A nanobody against a DUF2384 domain-containing protein

The binder covers a patch of helix and loop on a DUF2384 domain-containing protein from Oxalobacteraceae. The helices present nonpolar and aromatic side chains among polar ones, while the loop offers backbone groups and an aspartate.

Target sequence: MTSATASKIPLPELESAIETLAIQVFKMVQESGNPAGFDASSWVRHWIHLPLPALGGKTPASYLSSSEGRRFISNVLAMTQSGAYA

Starting nanobody: QVQLVESGGGLVQAGGSLRLSCAASGSIDGIDRMGWYRQAPGKERELVAAIDLYSGRTYYADSVKGRFTISRDNAKNTVYLQMNSLKPEDTAVYYCAAEQPLFGKSYWGQGTQVTVSS

Here is the predicted structure of the unmutated complex.
């Protein structure tokens, strides 16, 4: 019973995580203002590669390989809009 | 902080064209969208055109589709509004905005007057 060890998140799983975060961002923009001309998917693709102080200088992308990491990053994103420690 | 300077407004006859420019200076870190709003006397300010700074995705109000084109020059942090086939109802003060939609935050220029005579 030997399974191959995956060393990186598969592209379909990464794309699914990005899409889920983009849906969240789009809703946040709808609630806070006007989403016209705003591209939530492109925003997420940029944001997940930014080193964040809240993550000790790590990137959101580095957490997306597990469901626990994805939930954690969703919470970080929600706190970012609320202005908690911008 | 970002500072926005509009230019290119003026008086033009119906059917004519103008090109507005908006030069952004200072820190544009975190700005996700730039756009043009307009406000005629006694009316609410309306979004006319917008461009997403990461993807280039555009938006146009129905009243200007096919006549106005928003574009940008990434090298100069400048956004343009090409206005063709101008009508008297396009008469307004036009404002450039730099925005962080996720935070509901907008930075505004001083505005430039566009007057379209019949």
């Amino acid at each position: 019973m030997t399974s191959a060890t995956a060393s990186k998140i598969p592209l379909p799983e990464l794309e699914s995580a990005i899409e889920t975060l983009a849906i969240q961002v789009f809703k946040m923009v709808q609630e806070s203002g006007n989403p016209a001309g705003f591209d939530a998917s492109s925003w997420v693709r940029h944001w997940i590669h930014l080193p964040l102080p809240a993550l000790g200088g790590k990137t959101p992308a580095s957490y997306l390989s597990s469901s626990e990491g994805r939930r954690f990053i969703s919470n970080v994103l929600a706190m970012t809009q609320s202005g908690a420690y911008a | 902080q970002v500072q926005l300077v509009e230019s290119g407004g003026g008086l033009v006859q119906a059917g004519g064209s103008l090109r507005l420019s908006c030069a952004a200076s200072g820190s544009i870190d975190g700005i996700d969208r730039m756009g043009w709003y307009r406000q005629a006397p006694g009316k609410e300010r309306e979004l006319v055109a917008a461009i997403d700074l990461y993807s280039g995705r555009t938006y146009y109000a129905d009243s200007v589709k096919g006549r106005f084109t928003i574009s940008r020059d990434n090298a100069k942090n400048t956004v343009y509004l090409q206005m063709n086939s101008l009508k008297p109802e396009d008469t307004a003060v036009y404002y450039c905005a730099a925005e962080q939609p996720l935070f509901g935050k907008s930075y505004w220029g001083q505005g430039t007057q566009v007057t379209v005579s019949s």

Both chains are numbered sequentially, without an antibody numbering scheme. All structures and binding outcomes here are computed, not measured. In the starting model, the binder's CDR1 and CDR2 meet the target loop at Asn34 to Asp39 and the adjoining helix at Trp43 and His46. CDR3 reaches target Met28, Val29, Thr80 and Gln81. Each round makes substitutions in the template, the best binder so far, and is judged against it.

1. Introducing Pro101Ile into CDR3 leaves predicted affinity about the same. Isoleucine packs against target Val29 and Phe38 as proline does, although the backbone hydrogen bond to target Ser32 disappears. That bond seems dispensable, and the template stays.

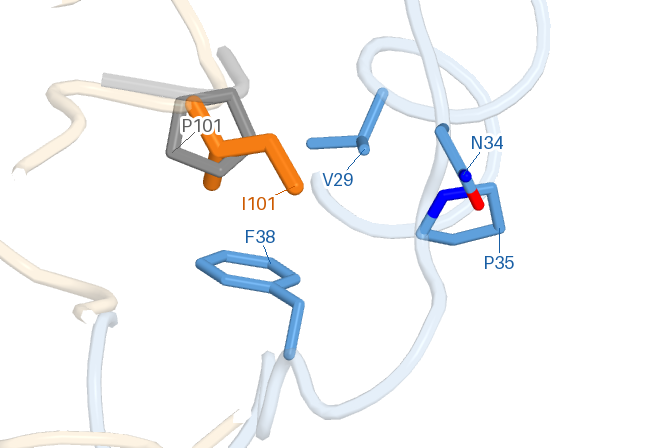
Pro101Ile beside target Val29 and Phe38, with the old side chain gray, the new one orange and target residues blue. Here and below, any dashes link polar atoms that lie close in one sampled model; some don't hold up in repeat predictions, and the text doesn't count them.

2. With Asp52Asn/Pro101Asn, predicted affinity is sharply down. No reliable complex emerges, so only the old contacts can be read. Binder Asp52, in CDR2, hydrogen-bonds to the backbone of target Asp39, and Pro101 occupies a nonpolar spot that may suit an amide poorly. Either substitution could be responsible.

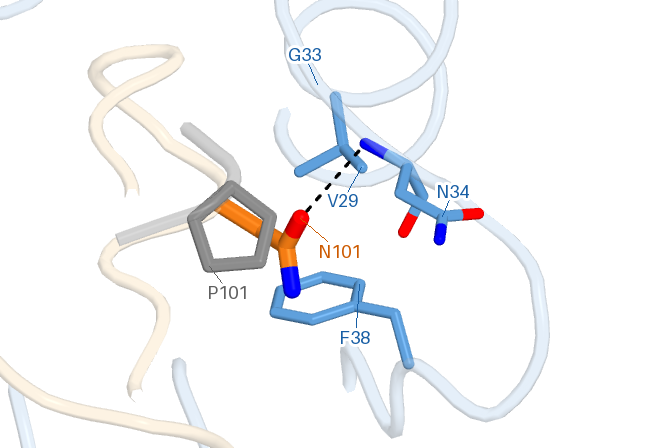
Pro101Asn near target Val29, Asn34 and Phe38.

3. Ser55Gly, placed in CDR2, shifts predicted binding unfavorably. Serine hydrogen-bonds to target Asp39 and rests against it, whereas glycine only grazes Asp39 and Ser42. Binder Asp52 also ends up near the like charge of Asp39, but the lost hydroxyl is the simplest explanation.

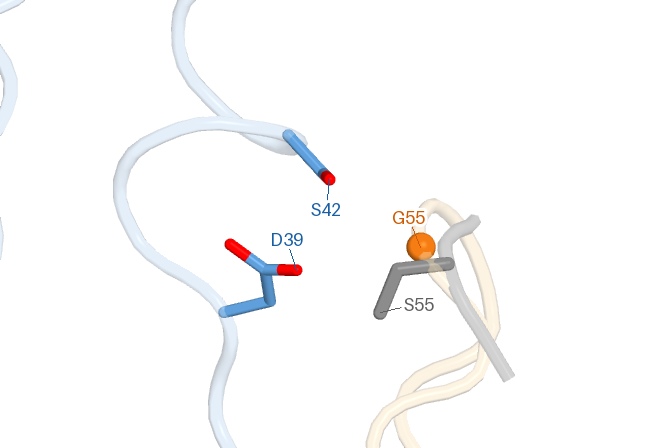
Ser55Gly near target Asp39 and Ser42.

4. The binder receives Ile51Lys/Tyr59Lys/Leu102Ser, and the predicted outcome is a steep decline. The complex cannot be modelled with confidence. In the template, CDR2's Ile51 hardly meets the target, Tyr59 lies on target Ala36, and CDR3's Leu102 sits against target Met28, Val29 and Trp43. Losing nonpolar packing is a plausible cause, though no single position can be blamed.

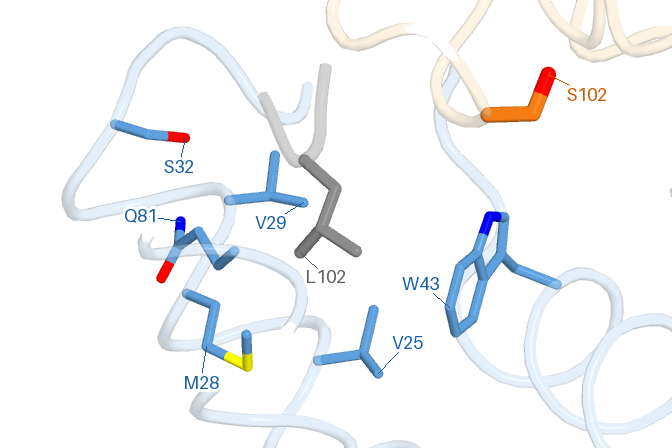
Leu102Ser, laid onto the template's pose, near target Met28, Val29 and Trp43.

5. Introducing Arg33Tyr/Tyr54Gly greatly lowers predicted affinity. The variant has no dependable pose. CDR1's Arg33 normally hydrogen-bonds to the backbone of target Asn34 and Ala36, and tyrosine lacks its array of donors. Glycine, meanwhile, removes the CDR2 ring that covers target Trp43 and His46.

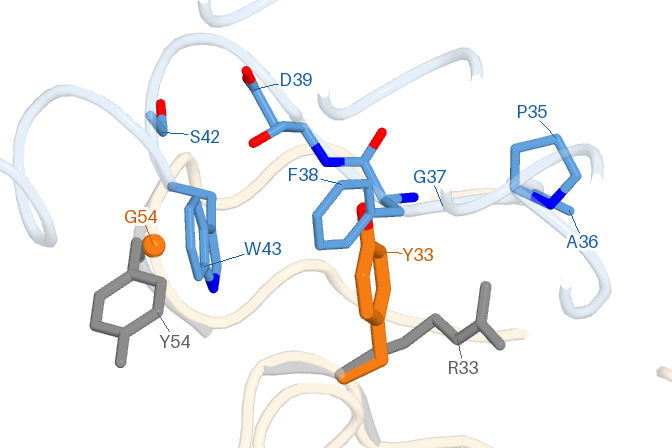
Arg33Tyr/Tyr54Gly, laid onto the template's pose, near target Ala36, Gly37 and Trp43.

6. For Arg33Lys/Phe103Pro, predicted affinity is far down. Again the binder's placement is uncertain. Lysine keeps the charge but not the flat guanidinium that can bridge backbone carbonyls. Proline removes CDR3's aromatic contact with target Thr80 and Gln81 and restricts the backbone. The two effects cannot be separated.

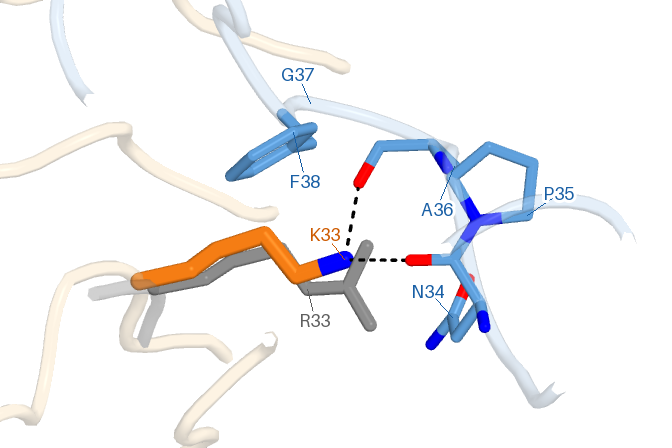
Arg33Lys beside the target loop from Asn34 to Phe38.

7. Leu53Gly/Pro101Val/Leu102Tyr, placed in the template, shifts predicted binding favorably. Binder position 53, in CDR2, has no lasting target contact before or after, and valine retains the packing on target Val29 and Phe38. Tyr102 gives up leucine's contacts with target Val29 and Ser32, keeps Met28, Trp43 and Gln81, and reaches Val25 and Leu77, hydrogen-bonding to the latter's backbone. A better-filled pocket is a likely explanation, although the substitutions are not tested separately. This variant becomes the template.

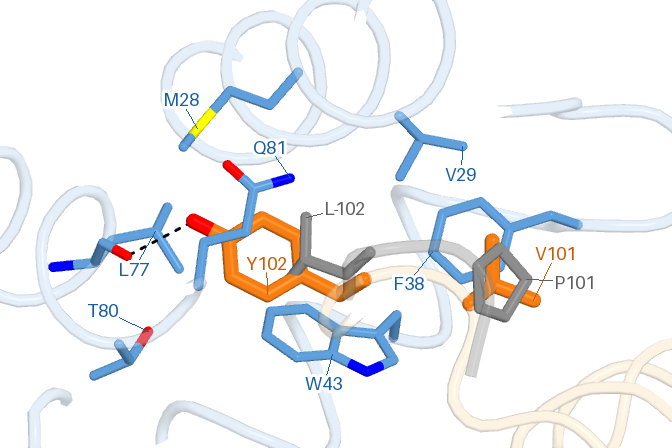
Leu102Tyr and Pro101Val among target Met28, Val29, Phe38, Trp43, Leu77 and Gln81.

8. A single change, Tyr102Phe, brings a predicted improvement. The ring keeps its neighbors and adds target Thr80, and the backbone hydrogen bond to target Gln81 survives. The bond to target Leu77 goes with the hydroxyl, suggesting that it does not repay the cost of placing a polar group in a largely nonpolar pocket. Phe102 is carried forward.

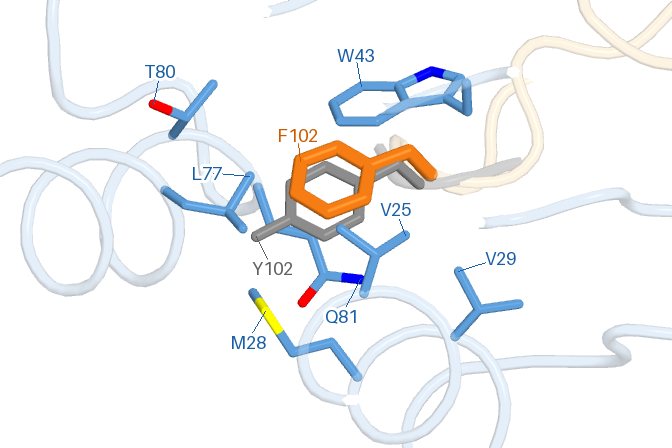
Tyr102Phe among target Val25, Met28, Trp43, Leu77 and Thr80.

9. Introducing Arg33Ser/Ala50Leu greatly reduces predicted affinity. Serine only brushes target Gly37 and loses arginine's bonds to the loop backbone. Leucine, in CDR2, packs more fully than alanine on target Ala36 and Gly37, apparently without compensating. Hydrogen bonds from binder Asp32 to target Trp43 and from the binder Asp52 backbone to target Gly37 also disappear.

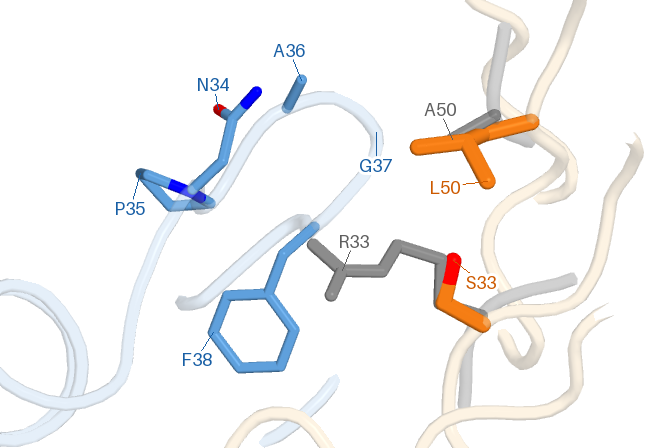
Arg33Ser/Ala50Leu beside target Asn34, Ala36 and Gly37.

10. With Arg33Thr/Tyr54Ile/Tyr59Trp, predicted affinity drops steeply. No trustworthy pose is available. Threonine is probably too short to replace arginine's backbone bonds, isoleucine cannot make the hydrogen bond that Tyr54 now forms with target His46, and tryptophan adds bulk by target Ala36. Their separate contributions are unknown.

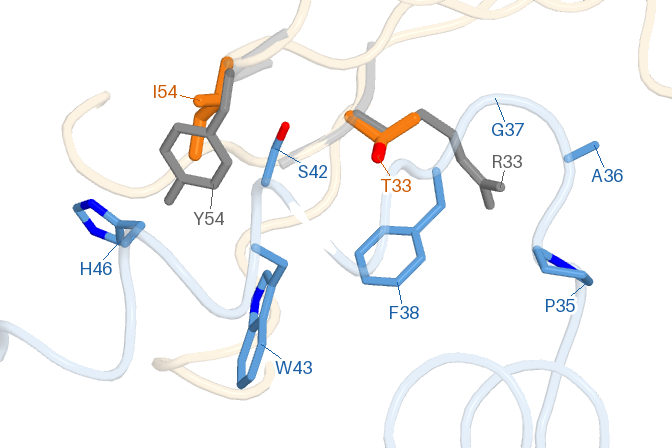
Tyr54Ile and Arg33Thr, laid onto the template's pose, near target Ala36, Gly37, Trp43 and His46.

11. Val101Phe/Phe103Gln, placed in CDR3, moves predicted binding the unfavorable way. Phe101 meets the same target residues as valine, Val29 and Phe38. Gln103 abandons target Thr80 and Gln81 and only skims Tyr85. Binder Phe102 trades target Leu77 and Thr80 for Val29, and binder Asp32 stops packing on target Trp43, so the pair seems to unsettle its neighbors too.

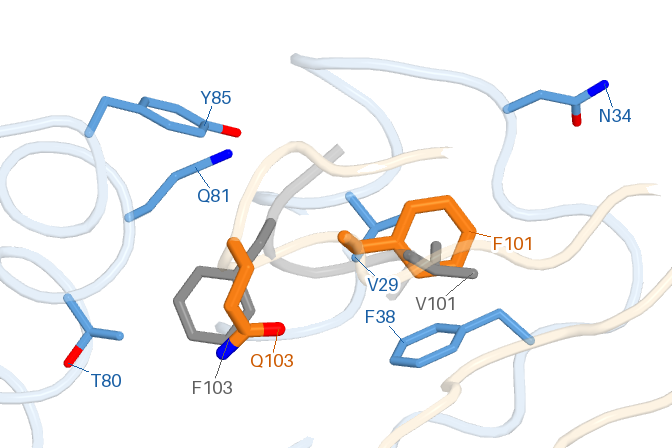
Val101Phe/Phe103Gln near target Val29, Phe38, Thr80, Gln81 and Tyr85.

12. The change Asp32Pro is made in CDR1, and the predicted result is a large decline. Proline still packs on target Phe38 and Trp43 but cannot hydrogen-bond to Trp43. Binder Phe102 gains target Val29 while losing Thr80 and its backbone bond to Gln81. Proline's constrained backbone may therefore disturb the fit beyond its own position.

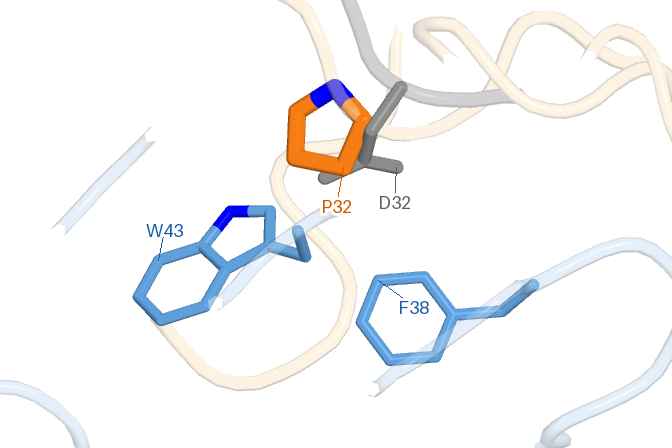
Asp32Pro against target Phe38 and Trp43.

13. Introducing Phe102Arg sharply decreases predicted affinity. The model finds no convincing arrangement for the complex. Phenylalanine lies among target Val25, Met28, Trp43 and Leu77, where a charged group would probably shed water without finding a countercharge.

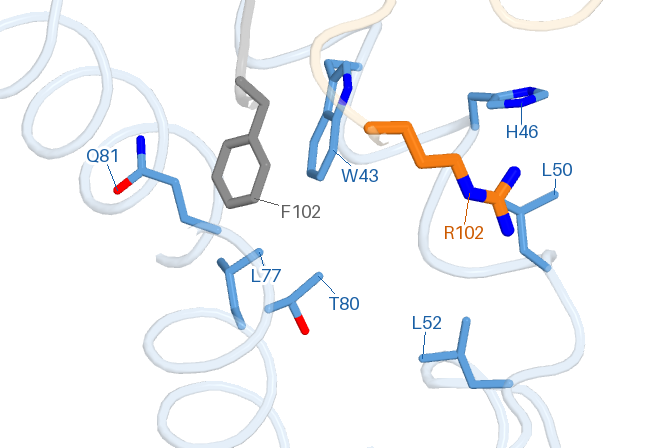
Phe102Arg, laid onto the template's pose, near target Trp43, Leu77, Thr80 and Gln81.

14. For Ala50Val, predicted affinity is essentially flat. Both side chains make only glancing contact with target Ala36 and Gly37. Binder Arg33 and Asp52 lose their contacts with Gly37, while Asp52 moves away from the charge of target Asp39, changes that may offset each other. The template keeps alanine.

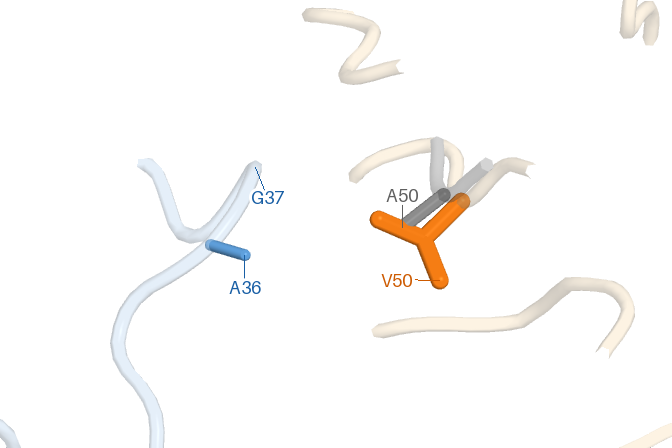
Ala50Val beside target Ala36 and Gly37.

15. Tyr54Arg/Val101Pro, placed in the template, moves predicted binding favorably. Arginine packs on target Ser42 and His46, without tyrosine's Trp43 contact or His46 hydrogen bond. The restored proline keeps target Val29 and Phe38, and binder Phe102 adds Val29. Binder Asp52 no longer lies close to the charge of target Asp39. Fuller packing and less repulsion may help, but neither substitution can be credited alone. Binder Asp32 loses its hydrogen bond to target Trp43, so that bond alone is unlikely to explain round 12. The variant becomes the template.

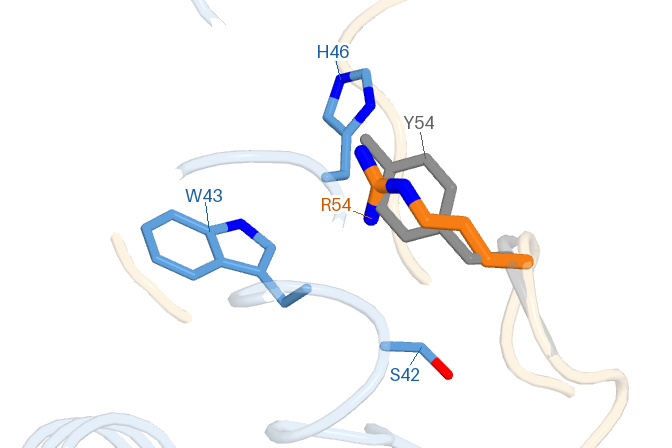
Tyr54Arg near target Ser42, Trp43 and His46.

16. The binder receives Arg54Phe/Phe102Leu, and the predicted outcome is a marked decline. Phe54 regains target Trp43, and backbone bonds from binder positions 101 and 102 to target Ser32 return. Leucine, however, no longer reaches target Val25, Leu77 or Thr80. An underfilled pocket would agree with round 7, though the loss of Arg54 may also count.

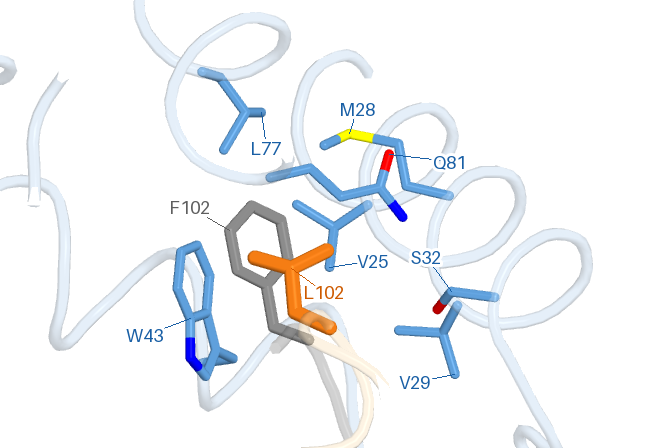
Phe102Leu among target Val25, Met28, Val29, Trp43 and Leu77.

17. Introducing Arg54Ser/Pro101Gln/Phe103Leu greatly decreases predicted affinity. The pose is too uncertain to give new contacts. Serine shortens the side chain lying on target Ser42 and His46, glutamine brings an amide to the nonpolar spot at target Val29 and Phe38, and leucine replaces the ring on target Thr80 and Gln81. Any of these may contribute.

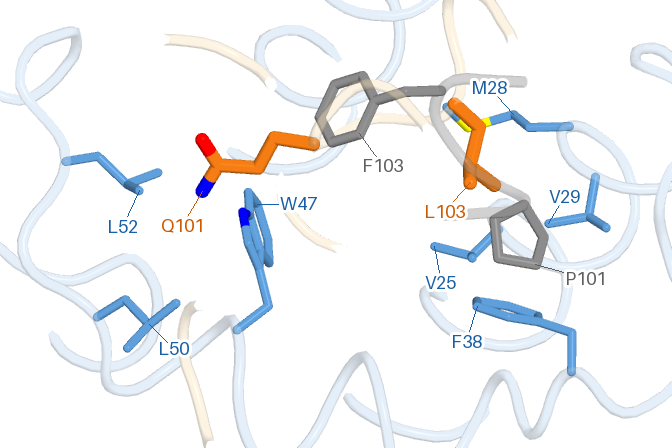
Phe103Leu and Pro101Gln, with target Val25, Met28, Val29 and Phe38.

The best design overall comes from round 15 and differs from the start by Leu53Gly/Tyr54Arg/Leu102Phe. It is predicted to bind far better, with a confidently modelled interface.

Final nanobody: QVQLVESGGGLVQAGGSLRLSCAASGSIDGIDRMGWYRQAPGKERELVAAIDGRSGRTYYADSVKGRFTISRDNAKNTVYLQMNSLKPEDTAVYYCAAEQPFFGKSYWGQGTQVTVSS

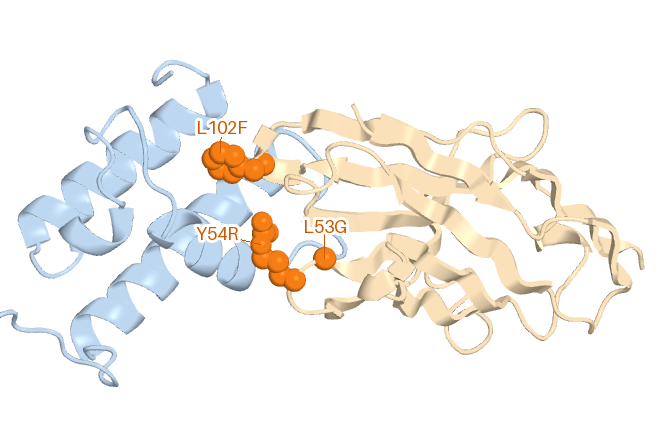
The final complex, with the target pale blue, the binder pale orange and side chains that differ from the start as orange spheres.

The predictions favor, most clearly, phenylalanine at binder position 102, filling the target pocket of Val25, Met28, Val29, Trp43, Leu77, Thr80 and Gln81. Tyrosine does less well and arginine far worse, and leucine appears too small. Beside it, they favor a nonpolar residue such as proline at 101, against target Val29 and Phe38, and Phe103 over target Thr80 and Gln81.

Along the target loop, the predictions favor hydrogen-bonding partners: binder Arg33 for the Asn34 and Ala36 backbone, and binder Asp52 and Ser55 for Asp39. Binder Asp32 packs on target Phe38 and Trp43, and a long side chain at 54, arginine in the best design, covers target Ser42 and His46. Binder Arg57 and Tyr59 add packing on target Asp39 and Ala36, respectively.

Single substitutions argue against proline at binder position 32, glycine at 55 and arginine at 102. Replacing Arg33, Asp52 or Phe103, or putting an amide at 101, also accompanies weaker predicted binding, but always alongside other changes, so those cautions are less certain.